The target was the AraC-type arabinose-binding/dimerisation domain-containing protein from Myxococcus, in the sequence modelled here: MAMEWDGYATAQVWRPESYPGLVLYRVSGRASSQALHVHDELQLTLDAGHLQEVSCGGSRLTAPPGSLVVIPPGEVHALRAEGGRPGVLYGMLVPTVFLTLGARPLADGEEAAAREEPLLGGGAVLDDPEVARDFVALHRALRVPGPVVEPRFWALLSSLLSRLGVGRVVLRPEDAAHQATP

The starting binder was a minibinder of 70 residues: MEIITITFKRLVRVVLDDDTVRVFIVPKPDHITVKFPPPDPDVDPDAPEVSIWAVILFVIKNWDKLLKLQ

A model of the two together, with the target as the first chain:
């Protein structure tokens, strides 16, 4: 069946109250590019239908459709999306406080270590169907309130940080109760 | 000229075709939707297209203000 697409685009933006500062967005239709900019949040984008050309930290990367683009906090970046057919872009902006909190609760008597510095040299592209499926499922789940989402959120973050060579983050118990699984 | 419509999920848009105003009470929205209609070359083929990302950033920066407009 040919899609009768007239060039529309729709953007949806969520700010889930259970995760202060977290932003989810979804763009359907036209490809969505980002001019050169910077922000403190970790940026995750997956374009199911369009190729993304990524400029990040002086590096250039190509993200095939369905791959996850990871832009570290504070990295200057631009994204150019290409495609002549309607697609869907899933985006997430993750405040750095979640990255500080994203490991394990501290044991009694254990001091909160300073967050280990990320070892990232720039952006990354994860072309892995399981990562894509998990990201889209998490994106959908985070749009609906509920405690069942929190373990999946932390599992995704841990997996991404491990793949990008970022050190472990040690959570304090009070921070974990505020931001993570009870 | 592009017309950007900001809508909230499950809101019924009020259309005023006469002197009658109909208002529906809707739940507090959990997201903001922005629609970007197809470019209209008959209006201004040389006009720059509105950046979808710039609008998303605007929505993020003005989230509380936009919700108060309901």
């Amino acid at each position: 069946m040919a899609m009768e697409w007239d060039g529309y685009a729709t953007a949806q933006v969520w700010r889930p109250e259970s995760y202060p500062g977290l932003v989810l967005y979804r763009v359907s239709g036209r490809a969505s590019s980002q001019a050169l900019h910077v922000h403190d949040e970790l940026q995750l984008t997956l374009d199911a239908g369009h190729l993304q050309e990524v400029s990040c930290g002086g590096s250039r990367l190509t993200a095939p459709p369905g791959s996850l683009v990871v832009i570290p906090p504070g990295e200057v970046h631009a994204l150019r999306a290409e495609g002549g057919r309607p697609g869907v872009l899933y985006g997430m902006l993750v405040p750095t406080v979640f990255l500080t909190l994203g490991a394990r609760p501290l044991a009694d008597g254990e001091e909160a270590a300073a967050r280990e510095e990320p070892l990232l040299g720039g952006g990354a592209v994860l072309d892995d169907p399981e990562v894509a499926r998990d990201f889209v499922a998490l994106h959908r789940a985070l749009r609906v309130p509920g405690p069942v989402v929190e373990p999946r959120f932390w599992a995704l973050l841990s997996s991404l940080l491990s793949r990008l060579g970022v050190g472990r983050v040690v959570l304090r118990p009070e921070d974990a109760a505020h931001q993570a699984t009870p | 000229m592009e017309i950007i419509t900001i809508t909230f999920k499950r809101l019924v848009r009020v259309v005023l075709d006469d002197d009658t105003v109909r208002v529906f009470i809707v739940p507090k929205p959990d997201h903001i939707t922005v629609k970007f209609p197809p470019p209209d070359p008959d209006v201004d083929p040389d006009a720059p297209e509105v950046s979808i990302w710039a609008v998303i950033l605007f929505v993020i920066k003005n989230w509380d203000k936009l919700l108060k407009l309901q």

Structures and binding effects alike were predicted, by modelling each interface and rating it computationally; nothing was measured.

The first variant carried Val34Leu, a change in the binder's third strand. It ranked about level with the starting design, which remained the current lead. Val34 had paired with the target's Ala11 through a backbone-to-backbone hydrogen bond. Leu34 kept that bond and added side-chain contact with Ala11. The extra contact came from a modest gain in size, which may be why the predicted effect was negligible.

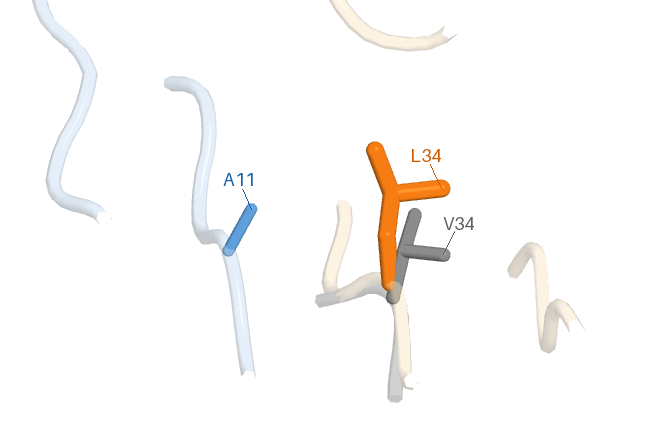
Close-up of Val34Leu beside the target's Ala11, with the old side chain in gray, the new one in orange and the target in blue. Throughout, dashed lines are the polar contacts of just the one model drawn; the discussion ignores those that don't recur across predictions.

The next variant combined Ile56Val and Ile60Leu, both on the binder's first helix. The calculation again saw no real difference, and the starting design stayed in the lead. Ile56 had rested against the target's Ala11, Val13 and Tyr25, whereas the shorter Val56 touched only Tyr25. Leu60 kept the contact with Val23 and added one with Arg15, though the backbone hydrogen bond from residue 60 to Arg15 was gone. The binder also shifted in its modelled position. Contacts were both lost and gained, so the two changes may have offset each other, but they were not tested apart.

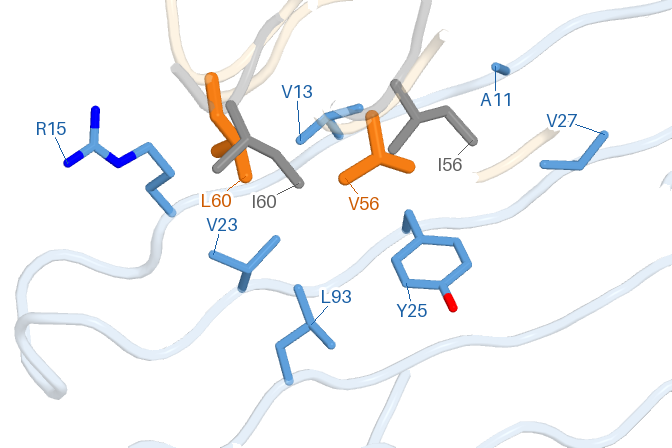
Close-up of Ile56Val and Ile60Leu with the target's Ala11, Val13, Arg15, Val23, Tyr25, Val27 and Leu93.

Glu2Lys and Pro38Ala were then tried together, both in loops of the binder. This variant was neither favored nor disfavored, and the lead did not change. Glu2 had made only marginal contact with the target's Arg30, and Lys2 made no steady contact at all. Pro38 had lain against Asp6, Gly7 and Tyr8; Ala38 kept the first two and lost Tyr8. Both losses were small, which probably explains the flat result.

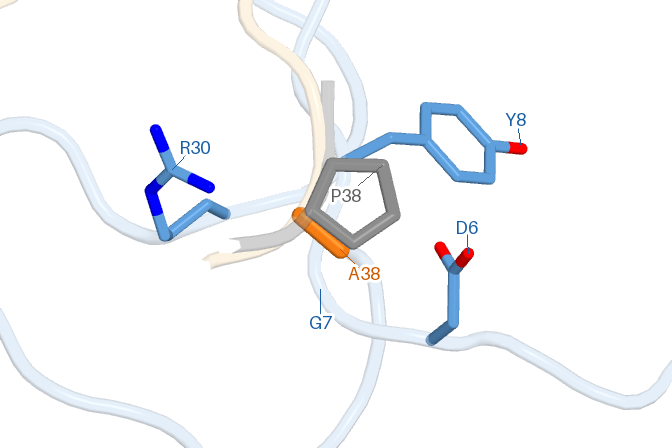
Close-up of Pro38Ala with the target's Asp6, Gly7, Tyr8 and Arg30.

Ile32Leu changed the middle of the binder's third strand. This variant was far less likely to bind, by the model, and the starting design was kept. Ile32 had formed a backbone-to-backbone hydrogen bond with the target's Val13. With Leu32, the model could not settle on a reliable placement of the binder, so there were no new contacts to compare. Leucine is as greasy as isoleucine but lacks its branch next to the backbone, a feature that suits strands; that loss may have contributed.

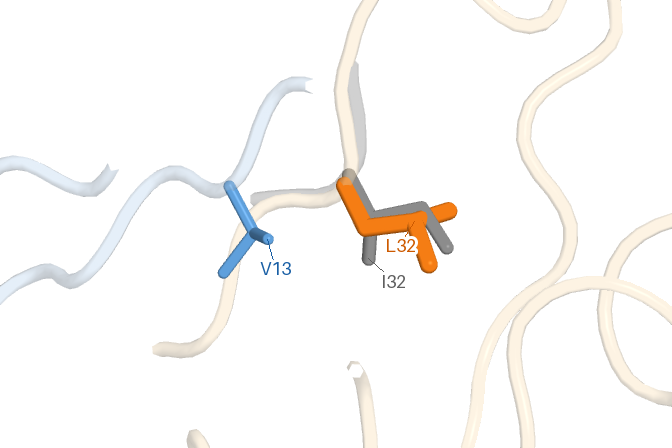
Close-up of Ile32Leu with the target's Val13.

Val50Tyr sat at the start of the binder's helix. It ranked better than the starting design and became the current lead. Val50 had made no steady contact with the target, while Tyr50 lay against the target's Tyr8. Elsewhere, the binder's Asp30 came to touch Pro145 and its Trp53 touched Leu93, while the backbone hydrogen bond from Pro37 to Arg30 disappeared. A plausible reason for the predicted gain is that the larger, aromatic side chain could reach a surface that valine could not.

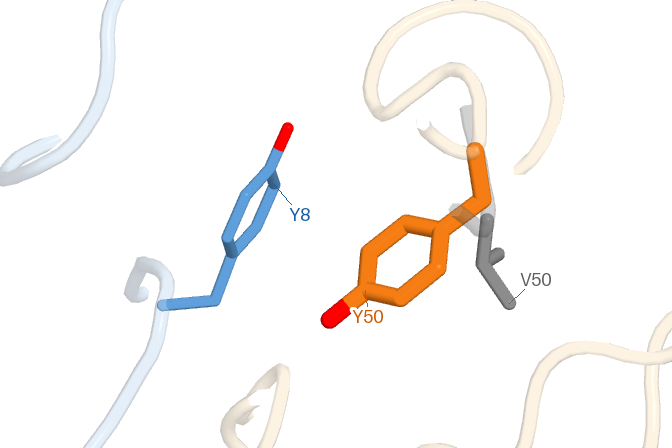
Close-up of Val50Tyr with the target's Tyr8.

On this lead, Val34Ile was paired with Glu49Ala, the second change lying in the loop before the helix. The pair was strongly disfavored by the calculation and was dropped. Ile34 kept the backbone pairing with the target's Ala11 and gained side-chain contact with it. Glu49 had formed a salt bridge with the target's Arg30, and Ala49 had no steady contact. Trp53 also lost its contact with Leu93. Removing the negative charge opposite Arg30 is a likely contributor, but the variant could not separate it from the change at 34.

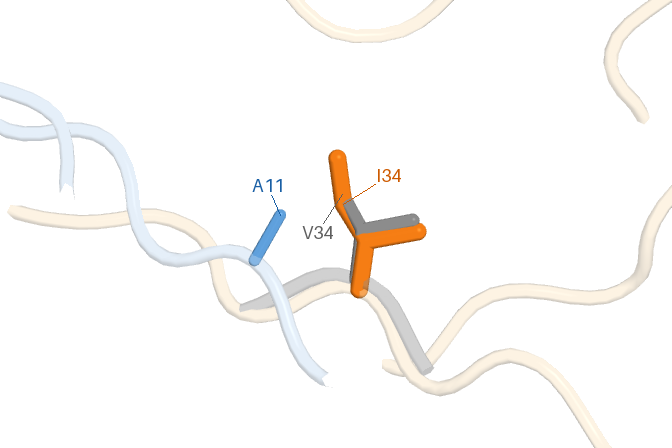
Close-up of Val34Ile with the target's Ala11.

Asp30Asn, in the loop before the third strand, was combined with Trp63Phe, near the end of the helix. The pair was predicted to strengthen binding and became the current lead. Asp30 had only touched the target's Pro145; Asn30 kept that contact and its side chain also formed a hydrogen bond with the backbone of Arg143. Phe63 still lay against Val13, Trp14 and Arg15, as Trp63 had. Lys35 gained contact with Trp5, while Trp53 again lost Leu93. Phenylalanine is smaller than tryptophan but still aromatic, which may be why its contacts survived. How much each change contributed to the predicted gain is unknown.

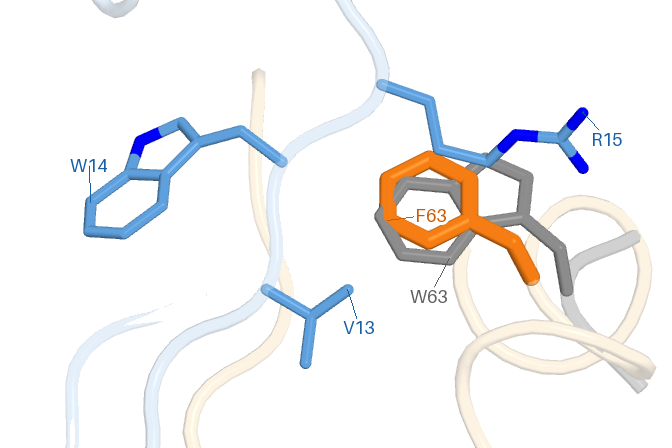
Close-up of Trp63Phe with the target's Val13, Trp14 and Arg15.

Ile32Asn returned to the middle of the third strand. The model rated this variant far less likely to bind, and the lead was unchanged. Ile32 had again been held to the target's Val13 by a backbone-to-backbone hydrogen bond, and with Asn32 no dependable placement emerged. Like leucine, asparagine lacks the branch next to the backbone, so the same explanation could apply, though the contacts alone cannot confirm it.

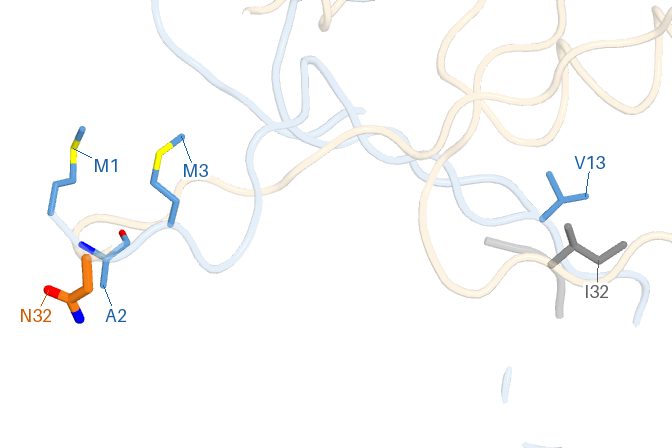
Close-up of Ile32Asn, laid onto the earlier design's pose, with the target's Met1, Ala2, Met3 and Val13.

Glu49Ile and Val59Ile came next, one in the loop before the helix and one on the helix itself. Together they brought a large predicted loss and were not carried forward. Ile49 had no steady contact in place of Glu49's salt bridge with the target's Arg30. Ile59 still lay against Val13, as Val59 had. On the third strand, contact with Gln12 passed from His31 to Thr33. An uncharged side chain cannot replace a salt bridge, which may have mattered here, but the change at 59 was not ruled out as a cause.

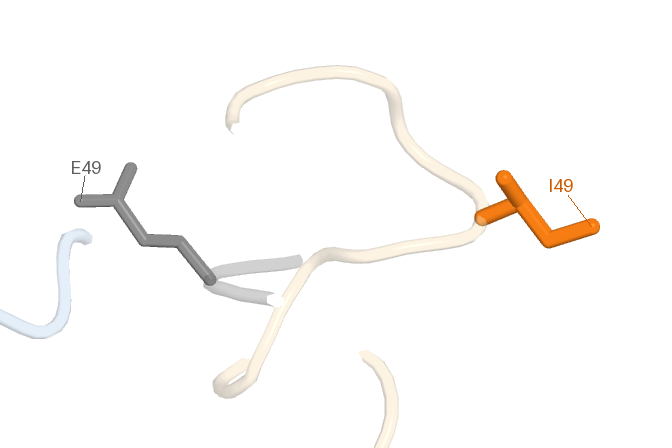
Close-up of Glu49Ile, with the old binder laid onto the new pose and no target residue close enough to be drawn.

Pro37Leu altered the loop just after the third strand. It ranked on a par with the current lead, which was retained. Pro37 had made slight contact with the target's Gly7 and Tyr8, and Leu37 made slight contact with Tyr8 alone. Pro38 gained contact with Tyr8, but three other interactions vanished: Asn30's hydrogen bond to the Arg143 backbone, Lys35's contact with Trp5 and Glu49's salt bridge with Arg30. The contacts do not explain why such losses left the ranking unmoved.

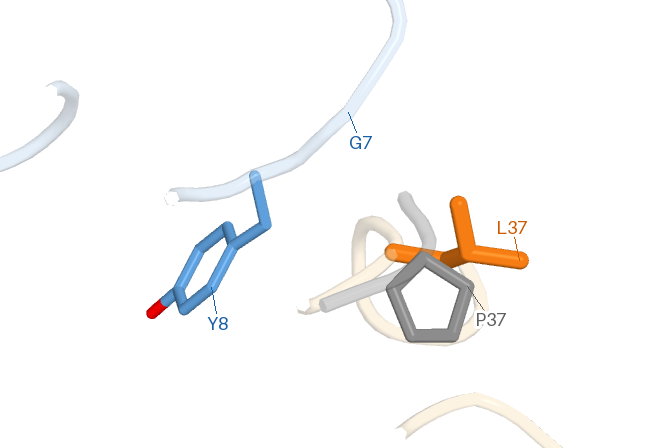
Close-up of Pro37Leu with the target's Gly7 and Tyr8.

Asn30Lys and Ile56Val were combined in the following variant. It ranked far worse, so the lead kept Asn30 and Ile56. Lys30 formed a salt bridge with the target's Glu17 and still touched Pro145, but the hydrogen bond to the Arg143 backbone was lost. Val56 kept Tyr25 and lost Ala11. The binder's position shifted, and Phe36 lost a backbone-to-backbone hydrogen bond with Tyr8. Lys35 moved from Trp5 to Tyr8, Pro37 gained Tyr8, and contact with Gln12 passed from His31 to Thr33. The new salt bridge apparently did not make up for the disruption, whose source could have been either change.

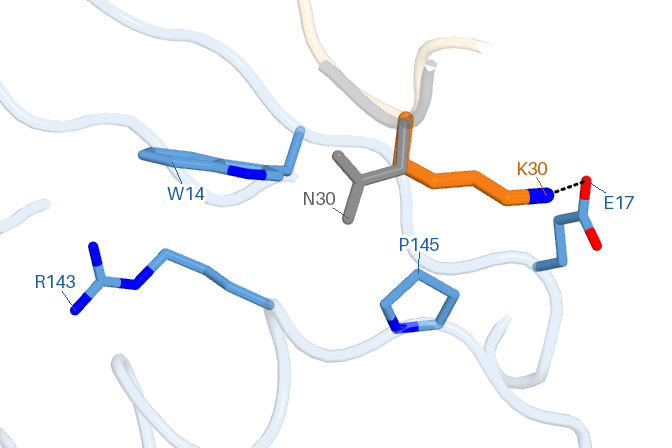
Close-up of Asn30Lys with the target's Trp14, Glu17, Arg143 and Pro145.

His31Ser changed the beginning of the third strand. The calculation favored it over the current lead, and it was carried forward. His31 had lain against the target's Gln12 and Trp14; Ser31 kept Trp14 and gave up Gln12. Phe24, on the binder's second strand, gained contact with Trp5. The smaller serine may simply have fitted more easily beside Trp14, since the change removed a direct contact and still ranked better.

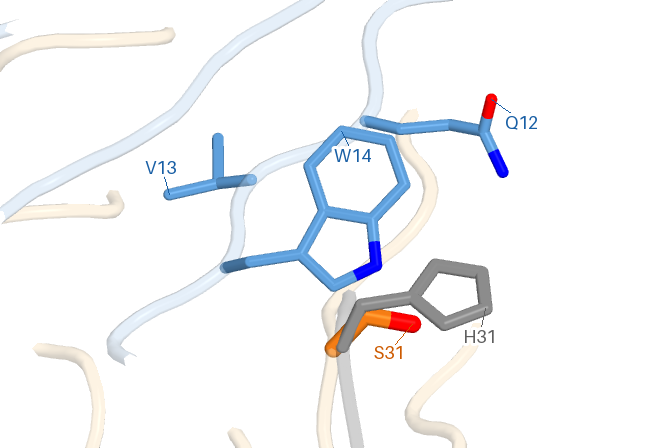
Close-up of His31Ser with the target's Gln12, Val13 and Trp14.

Pro37Lys revisited the loop after the third strand. It was predicted to weaken binding greatly, and the lead stood. Pro37 now lay against the target's Trp5, whereas Lys37 touched Gly7 and Tyr8 instead. Lys35 gained Tyr8, and Pro38 gained Ala9 and Arg30. In exchange, Phe24 lost Trp5, Pro39 lost Tyr8 and Pro48 lost Arg80. A charged side chain is probably a poor substitute for proline against the aromatic Trp5.

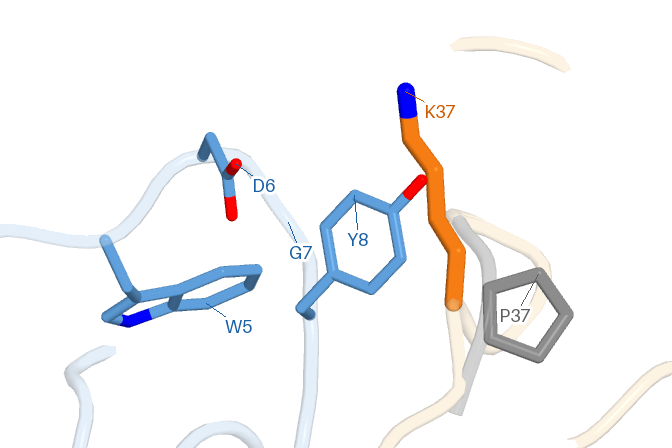
Close-up of Pro37Lys with the target's Trp5, Asp6, Gly7 and Tyr8.

Glu49Ala was then paired with Lys61Arg, a change on the helix. The variant ranked worse than the current lead and was set aside. In this lead, Glu49 met the target's Ser33 through a backbone-to-backbone hydrogen bond, which Ala49 preserved. Neither Lys61 nor Arg61 had steady contact with the target. Pro48 exchanged Arg80 for Tyr8, and Ile52 gained Tyr8. These contacts do not account for the predicted loss, nor do they show which change caused it.

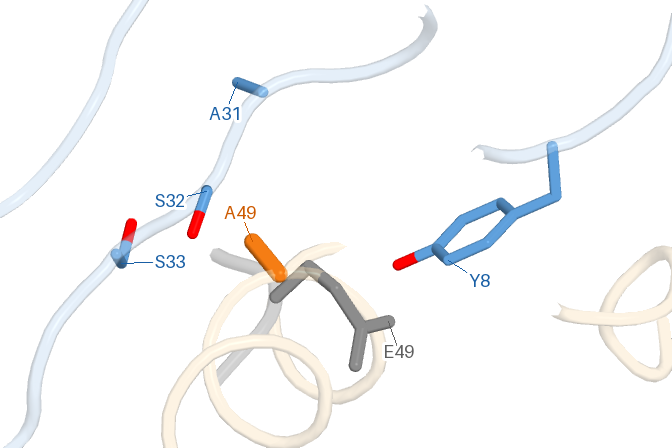
Close-up of Glu49Ala with the target's Tyr8, Ala31, Ser32 and Ser33.

Pro38Ala was tried again, this time alone and on the newer lead. By the model it was far less likely to bind, and proline was kept. Pro38 had lain against the target's Trp5 and Tyr8. Ala38 instead formed a backbone-to-backbone hydrogen bond with Gly7 and touched Arg30. Lys35 gained Tyr8, Phe36 gained Thr10 and Ile56 gained Val27, while Phe24 lost Trp5, Pro39 lost Tyr8 and Pro48 lost Arg80. Alanine's smaller side chain offers less surface to the two aromatic residues, a likely part of the predicted loss.

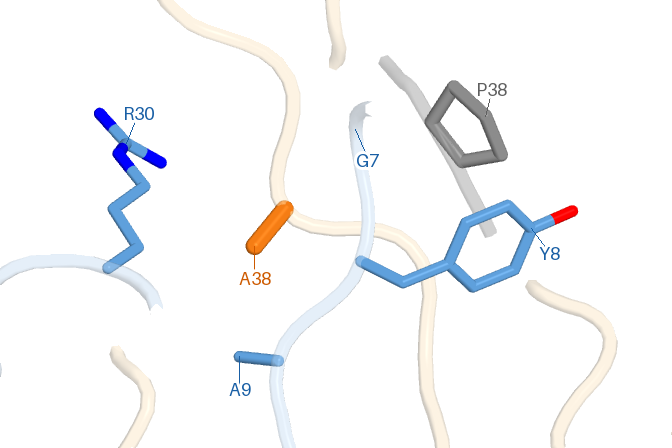
Close-up of Pro38Ala, with the old binder laid onto the new pose, and the target's Gly7, Tyr8, Ala9 and Arg30.

Phe36Ile, at the end of the third strand, was combined with Glu49Ala. This variant also ranked far below the current lead and was not adopted. Phe36 had touched the target's Tyr8 and Ala9 while pairing with Ala9 through the backbone; Ile36 kept only the backbone pairing. Ala49 lost the backbone bond with Ser33. Pro37 gained Tyr8 and a backbone hydrogen bond to Arg30, and Pro38 gained Gly7, but Pro39 lost Tyr8 and Pro48 lost Arg80. Losing an aromatic ring beside Tyr8 may have hurt, although the change at 49 could share the blame.

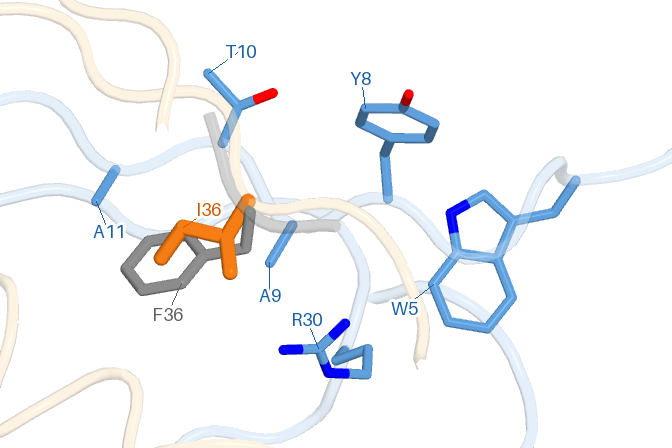
Close-up of Phe36Ile with the target's Trp5, Tyr8, Ala9, Thr10, Ala11 and Arg30.

The best design overall was therefore the lead set by His31Ser, which differed from the start by Asp30Asn, His31Ser, Val50Tyr and Trp63Phe and ranked far better than it by the model: MEIITITFKRLVRVVLDDDTVRVFIVPKPNSITVKFPPPDPDVDPDAPEYSIWAVILFVIKNFDKLLKLQ

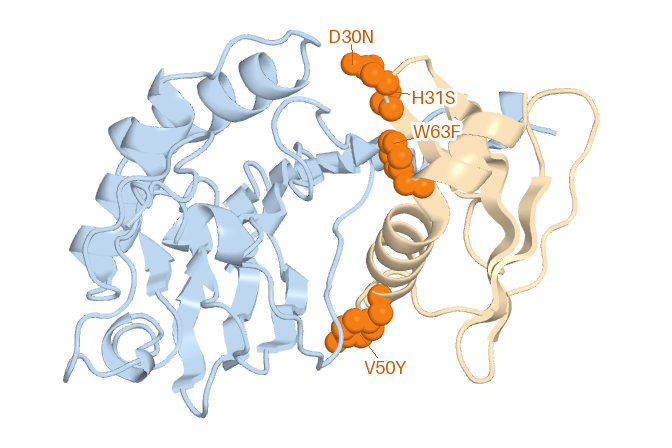
The whole final complex, with the target in pale blue, the binder in pale orange and the side chains that differ from the start as orange spheres.

For this target, the predictions favored a binder whose third strand paired with the target's Ala9, Ala11 and Val13 and whose helix lay across Val13, Val23 and Tyr25. Ile32 was the most sensitive strand position tested: both leucine and asparagine there brought large predicted losses. Position 34 accepted leucine, while isoleucine was tried only alongside a change at 49. At 31, small, polar serine was preferred to histidine beside Trp14.

On the helix, an aromatic residue suited position 50, and tyrosine there was a predicted gain on its own. Phenylalanine at 63 kept tryptophan's contacts, and asparagine at 30 added a hydrogen bond, but their benefit was seen only jointly. Trp53 touched Tyr25, Gln34 and His37 in the final model, but was never varied.

In the loop after the strand, proline was the safest choice at 37 and 38. Lysine at 37 was best avoided, although leucine had been neutral in an earlier lead. Alanine at 38 was costly in the later lead, yet harmless beside Glu2Lys at the start. Keeping Phe36 and Glu49 also seemed prudent: every variant that replaced either one ranked worse, but always with a second change, so their individual worth remained unsettled. The same doubt applied to lysine at 30, which was tested only with Ile56Val.